Our target is the surface presentation of antigens protein SpaK, from Shigella sonnei.

Here is its sequence: MSNINLVQLVRDSLFTIGCPPSIITDLDSHSAITISLDSMPAINIALVNEQVMLWANFDAPSDVKLQSSAYNILNLMLMNFSYSINELVELHRSDEYLQLRVVIKDDYVHDGIVFAEILHEFYQRMEILNEVL

And here is the starting minibinder: LPWANVPPSERVVVIMRRIQTPEGEKVHITYFEGAEGKKAAEMILTEKEVEDLIENGDHEKNPAFFRALKKGWKILKENPGATKVVLGSKNEEN

Co-folded model of the target and the binder:
């Protein structure tokens, strides 16, 4: 039901966090976007089934480490995430990754100021997971 | 995002994406630095040339560029279809 201009949403969000206009105009209008910071995994941003999805891939921990961190991971995953369609940040596991994933409610994908807040909160969840792995 | 706390004069950004050229697929790389986001470099390289630049470039002359380039290249290899925006700082560790 919504028309989402993902590149413009990301441009407006980057502008909100202080990215200069010259950099913003260089972004390609037709690609999924990955934002990478220092020592953290990248935030991936894409349209999936016409919804905005964010995800971050952490190196899969050993079974021993996963077991020892399980309580802290559970507490993280029980935190409410009001911007998500299911009110949560999801955790997905594969052989290579432990992935944080969220699909953003349509109400919040048209305003770069709001989306900048969403990126900030998603990054905070990434920081917590990074600390407990 | 913690990058917002980096003093503007120390900020760097690398944007990387794959593009199609008459000679085949290449990697477009743009490097911006400073408070006004001045484009300090722009290049279109093959994958081999990107890898050669990472391996053989003068990392000590511009460590912020090479940190961001390595990170962006790793991400672009893992997810070839996306534009990679690497937000960095001149004062990061190597």
């Amino acid at each position: 039901m919504s028309n989402i201009n993902l590149v413009q949403l990301v441009r407006d969000s980057l502008f909100t966090i202080g990215c200069p206009p010259s950099i913003i105009t260089d972004l390609d209008s037709h690609s999924a976007i990955t934002i990478s910071l220092d020592s953290m995994p990248a935030i991936n941003i894409a349209l999936v089934n016409e919804q905005v999805m964010l995800w971050a891939n952490f190196d899969a921990p050993s079974d021993v480490k996963l077991q020892s961190s399980a309580y802290n991971i559970l507490n993280l995953m029980l935190m409410n995430f009001s911007y998500s369609i299911n009110e949560l940040v999801e955790l997905h596991r594969s052989d290579e990754y432990l992935q944080l994933r969220v699909v953003i409610k349509d109400d919040y994908v048209h305003d770069g100021i709001v989306f900048a807040e969403i990126l900030h909160e998603f990054y905070q969840r990434m920081e917590i997971l990074n600390e407990v792995l | 995002l913690p990058w917002a706390n980096v003093p503007p004069s120390e900020r760097v950004v690398v944007i990387m994406r794959r593009i199609q050229t008459p000679e085949g697929e290449k990697v477009h790389i743009t490097y911006f630095e400073g408070a006004e986001g001045k484009k300090a470099a722009e290049m279109i390289l093959t994958e081999k040339e990107v890898e050669d630049l990472i391996e053989n470039g003068d990392h000590e002359k511009n460590p912020a560029f090479f940190r961001a380039l390595k990170k962006g290249w790793k991400i672009l290899k893992e997810n070839p279809g996306a534009t990679k925006v690497v937000l960095g700082s001149k004062n990061e560790e190597n």

Every structure and outcome that follows is a computational prediction, and none has been measured.

We begin with L1M, at the tip of the binder's opening loop, and get a predicted loss. Leu1 rests against the target's Ile17, Leu37 and Tyr123, while its backbone hydrogen-bonds to the target's His120. Methionine cannot be placed reliably, so we can only infer that branched leucine suits this hydrophobic patch better than a more flexible chain. The starting design remains the current lead.

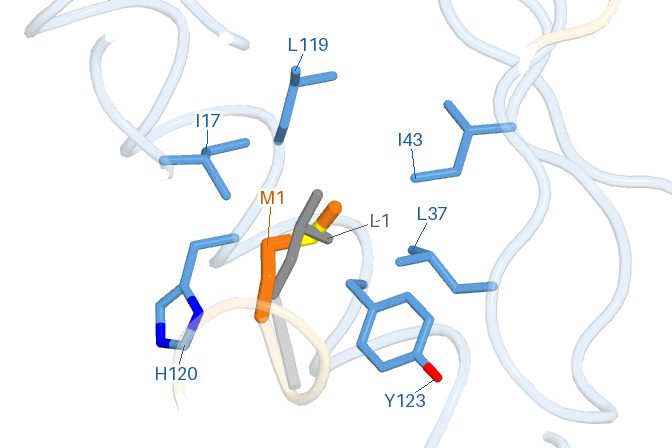
L1M, with the old side chain in gray, the new one in orange, and target residues including Ile17, Leu37, His120 and Tyr123 in blue. The close-ups each come from a single predicted structure, whose polar contacts are dashed; the text goes by what most predictions agree on, which may be fewer bonds.

K84I, on the binder's fourth strand, brings a large predicted gain. This strand pairs with a SpaK strand through backbone hydrogen bonds, and both lysine and isoleucine lie against the target's Thr34. The contacts alone don't explain the gain; the binder's Thr83 and Leu87 even give some up. Perhaps isoleucine, which is beta-branched and favors strands, steadies the pairing. We carry K84I forward.

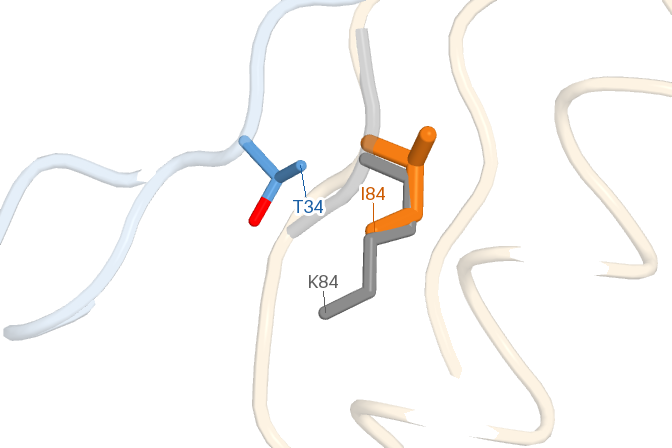
K84I beside the target's Thr34.

With F32H, on the second strand, the prediction is essentially unchanged. Phe32 touches SpaK's Ile23 and Asp26, whereas histidine keeps only Ile23. The binder's Thr30 and Lys39 lose their polar links to that aspartate, but its Trp3 and Ile15 pick up packing, which may compensate. We keep phenylalanine.

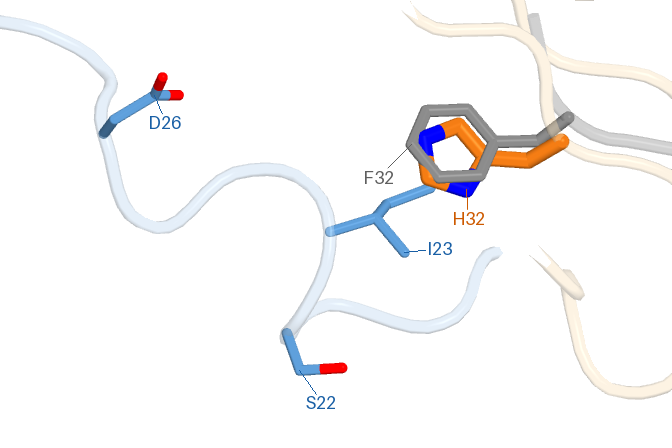
F32H with the target's Ser22, Ile23 and Asp26.

A slight predicted gain follows from G37L, in a binder loop. Glycine offers a backbone hydrogen bond to the target's Ser22; leucine instead leans on the target's Pro20. The binder's Ala4 and Ile15 also meet SpaK's Ile17 and Ile24, respectively, while its Arg11 and Thr30 lose hydrogen bonds. The added nonpolar contact seems to narrowly outweigh those losses, and G37L joins the current lead.

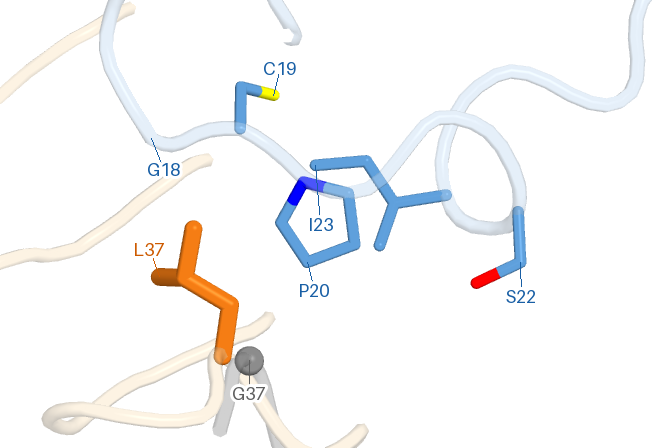
G37L among the target's Gly18, Cys19, Pro20, Ser22 and Ile23.

Back on the fourth strand, V85H produces a large predicted loss. Valine and histidine both make backbone hydrogen bonds to the target's Thr34 and Ser36, so the strand pairing survives. The likelier trouble is the side chain: a bigger, polar ring now sits near SpaK's hydrophobic Leu14, Ile33 and Ile35. Val85 stays.

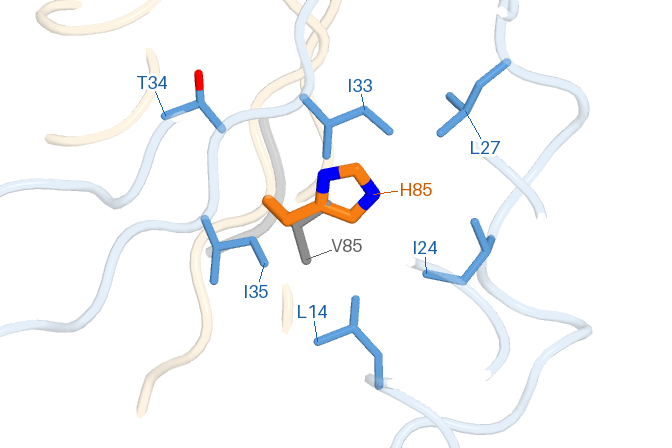
V85H with the target's Leu14, Ile24, Leu27, Ile33, Thr34 and Ile35.

The next design carries R17Y, on the first strand, and comes out as a predicted loss. In the current lead, Arg17 only grazes the target's Asp26 and Leu27. Tyrosine hydrogen-bonds to the backbone of that aspartate and lies against it and SpaK's Asp28 and His30, though the binder's Pro2, Ile15 and Lys71 lose contacts. A positive charge may suit this acidic loop better than extra packing does. We leave arginine in place.

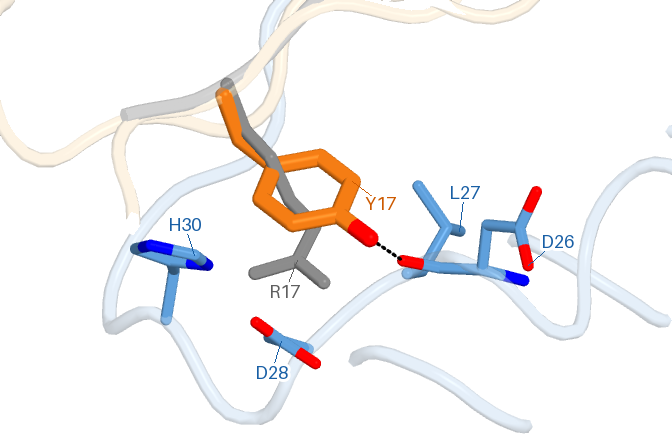
R17Y near the target's Asp26, Leu27, Asp28 and His30.

Now consider V85Y, for which the predicted loss is large. Tyrosine preserves valine's backbone hydrogen bonds and adds contacts with the target's Leu14, Ile24, Leu27, Ile33 and Ile35. That sounds attractive, but touching more residues need not mean fitting better. Taken with histidine, it suggests that a bulky ring is hard to accommodate beside the paired strands. The current lead stands.

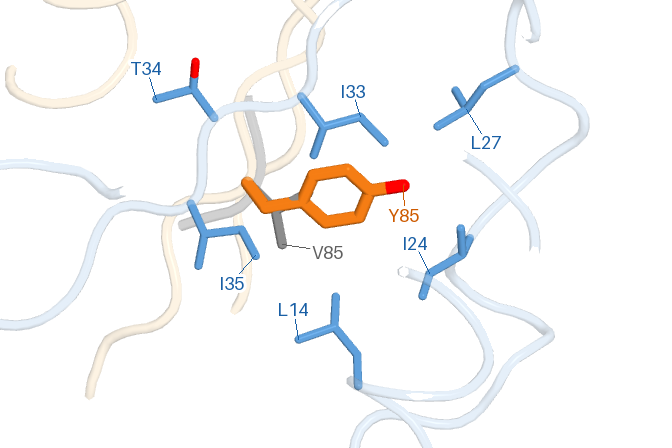
V85Y amid the target's Leu14, Ile24, Leu27, Ile33, Thr34 and Ile35.

T83D, earlier in the same strand, yields neither a predicted gain nor a loss. Like threonine, aspartate makes backbone hydrogen bonds with SpaK's Ala32 and Thr34, and it also touches the target's Leu27. Backbone bonds need no particular side chain, which may be why the added charge is tolerated. We retain Thr83.

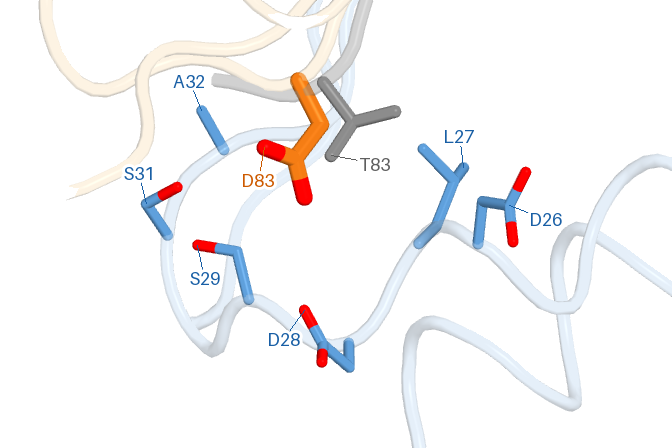
T83D alongside target residues including Asp26, Leu27, Ser31 and Ala32.

Moving to the binder's second helix, K71R gives a slight predicted gain. Lysine rests on the target's Ser36 and hydrogen-bonds to the backbone of its Asp38; arginine hydrogen-bonds to Ser36 instead. The binder's Val86 now touches that serine too, although Leu1 and Pro2 in the opening loop give up contacts. Arginine keeps the positive charge, and its broad hydrogen-bonding head may help secure the paired strands. This design becomes the current lead.

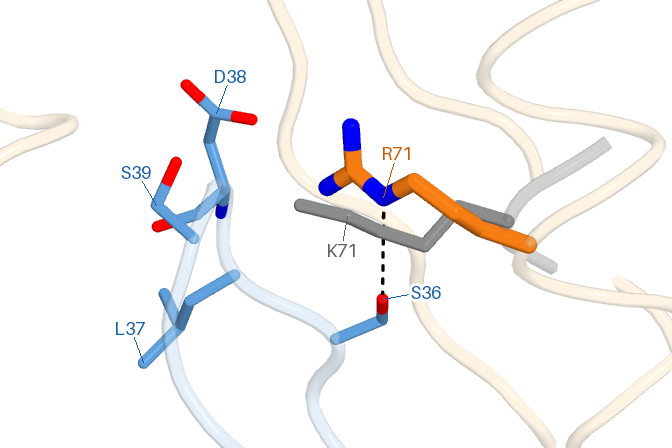
K71R with the target's Ser36, Leu37, Asp38 and Ser39.

On this background we see F32H again, and the prediction holds level. Either ring sits against the target's Ile23, and elsewhere the binder's Leu1 regains its backbone hydrogen bond to SpaK's His120. A flat ring appears sufficient here, even a fairly polar one. The change is not carried forward.

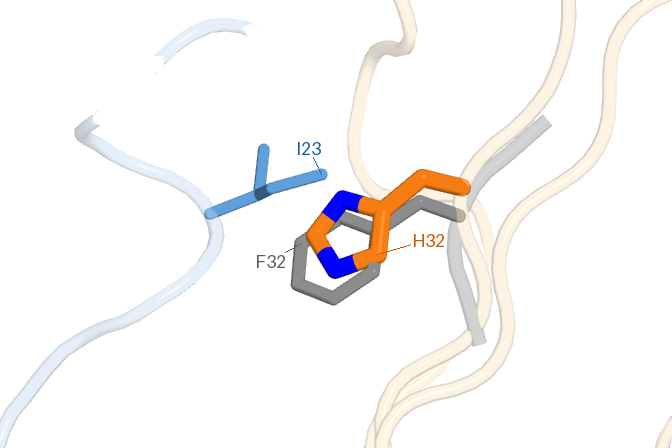
F32H next to the target's Ile23.

V85I makes no appreciable difference to predicted binding. Isoleucine retains valine's backbone pairing and reaches the target's Leu14 and Ile33. Compare that with histidine and tyrosine: the position seems to accept a little more bulk if the side chain stays aliphatic and beta-branched, but it offers no reward for it. We continue with valine.

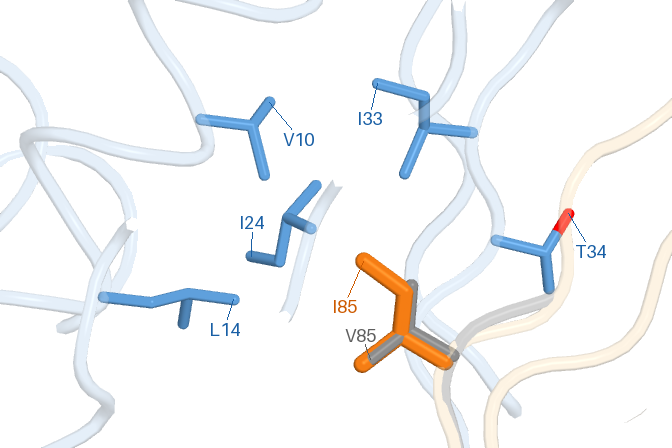
V85I among the target's Val10, Leu14, Ile24, Ile33 and Thr34.

In the opening loop, W3V leads to a large predicted loss. Tryptophan spans the target's Ile17 and Cys19, while valine reaches only Ile17. The binder's Leu1 and Ala4 also come away from that isoleucine. So the broad indole ring probably both covers hydrophobic surface and holds its neighbors in position. Trp3 stays in the current lead.

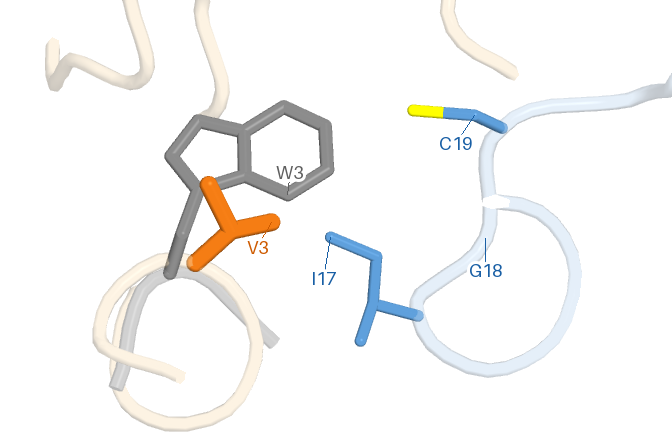
W3V beside the target's Ile17, Gly18 and Cys19.

For F32M, the outcome is a predicted loss. Methionine touches the target's Ile23 just as phenylalanine does, so the contacts give no clear reason. Since histidine is tolerated, a reasonable inference is that a rigid, flat shape matters more here than hydrophobicity alone. We set this change aside.

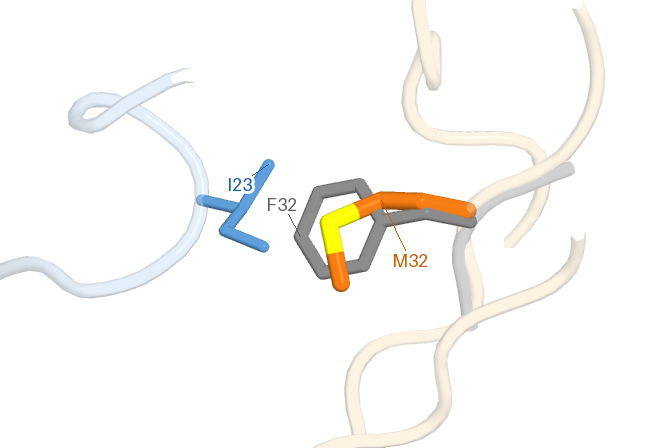
F32M with the target's Ile23.

The design with E36M, in a binder loop, is predicted to be neutral. Glutamate and methionine each just brush the target's Pro20, and no other contact shifts. This side chain is probably too peripheral for its charge to matter, and Glu36 remains.

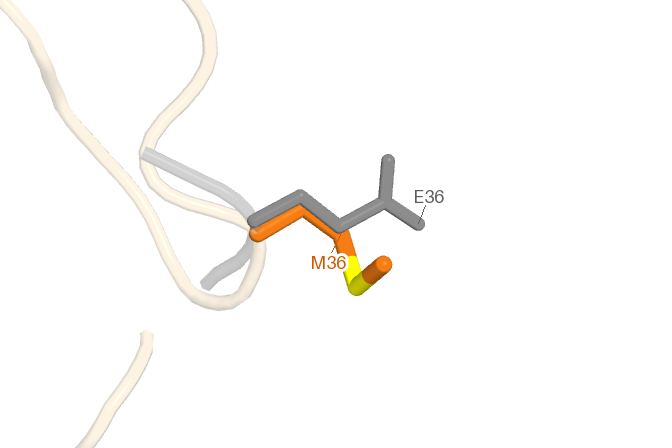
E36M, with no target residue close enough to be drawn.

I15L, on the first strand, leaves the prediction about where it is. Isoleucine nestles against SpaK's Ile23 and Ile24; leucine only skims them, and the binder's Val13 loses touch with that same Ile23. This patch apparently tolerates somewhat looser packing. We keep Ile15.

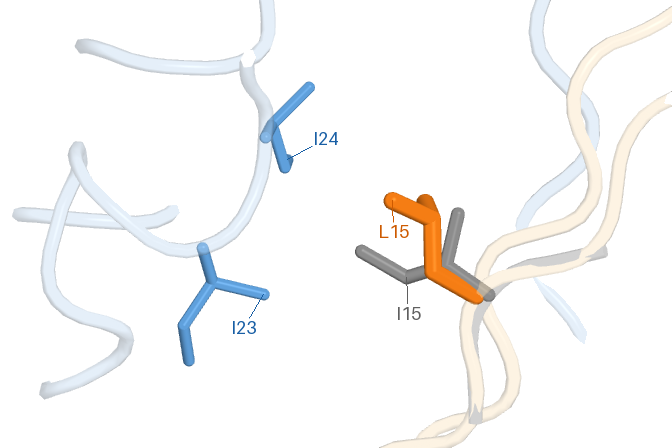
I15L near the target's Ile23 and Ile24.

The best design of the series therefore combines K84I, G37L and K71R. It shows a large predicted gain over the start, and its interface is modelled with confidence.

Here is its sequence: LPWANVPPSERVVVIMRRIQTPEGEKVHITYFEGAELKKAAEMILTEKEVEDLIENGDHEKNPAFFRALKRGWKILKENPGATIVVLGSKNEEN

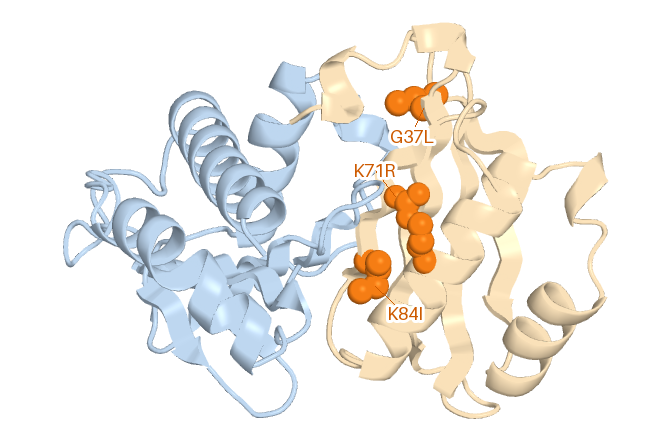
The whole final complex, with SpaK in pale blue, the binder in pale orange, and the side chains changed by G37L, K71R and K84I as orange spheres.

So what does SpaK want from a binder? The predictions favor a strand, here binder residues 83 to 87, whose backbone pairs with the target's Ala32, Thr34 and Ser36. Along it they prefer beta-branched, nonpolar side chains: isoleucine over lysine at 84, and valine or isoleucine at 85. They also favor an opening loop that lays Leu1 and Trp3 across the target's hydrophobic patch of Ile17, Cys19 and Tyr123.

Around those anchors, the preferred binder has a flat ring at 32 against the target's Ile23, and arginine rather than tyrosine at 17 by the target's acidic loop. Smaller predicted gains come from leucine at 37 against SpaK's Pro20 and arginine at 71 bonding to SpaK's Ser36. Binder positions 15, 36 and 83 tolerate the one change tried at each.

The predictions argue against rings at binder position 85, a small side chain in place of Trp3, and flexible methionine at 1 or 32. Extra contacts alone earn nothing dependable: the favored designs appear to be those whose side chains suit the shape and chemistry of the surface they meet.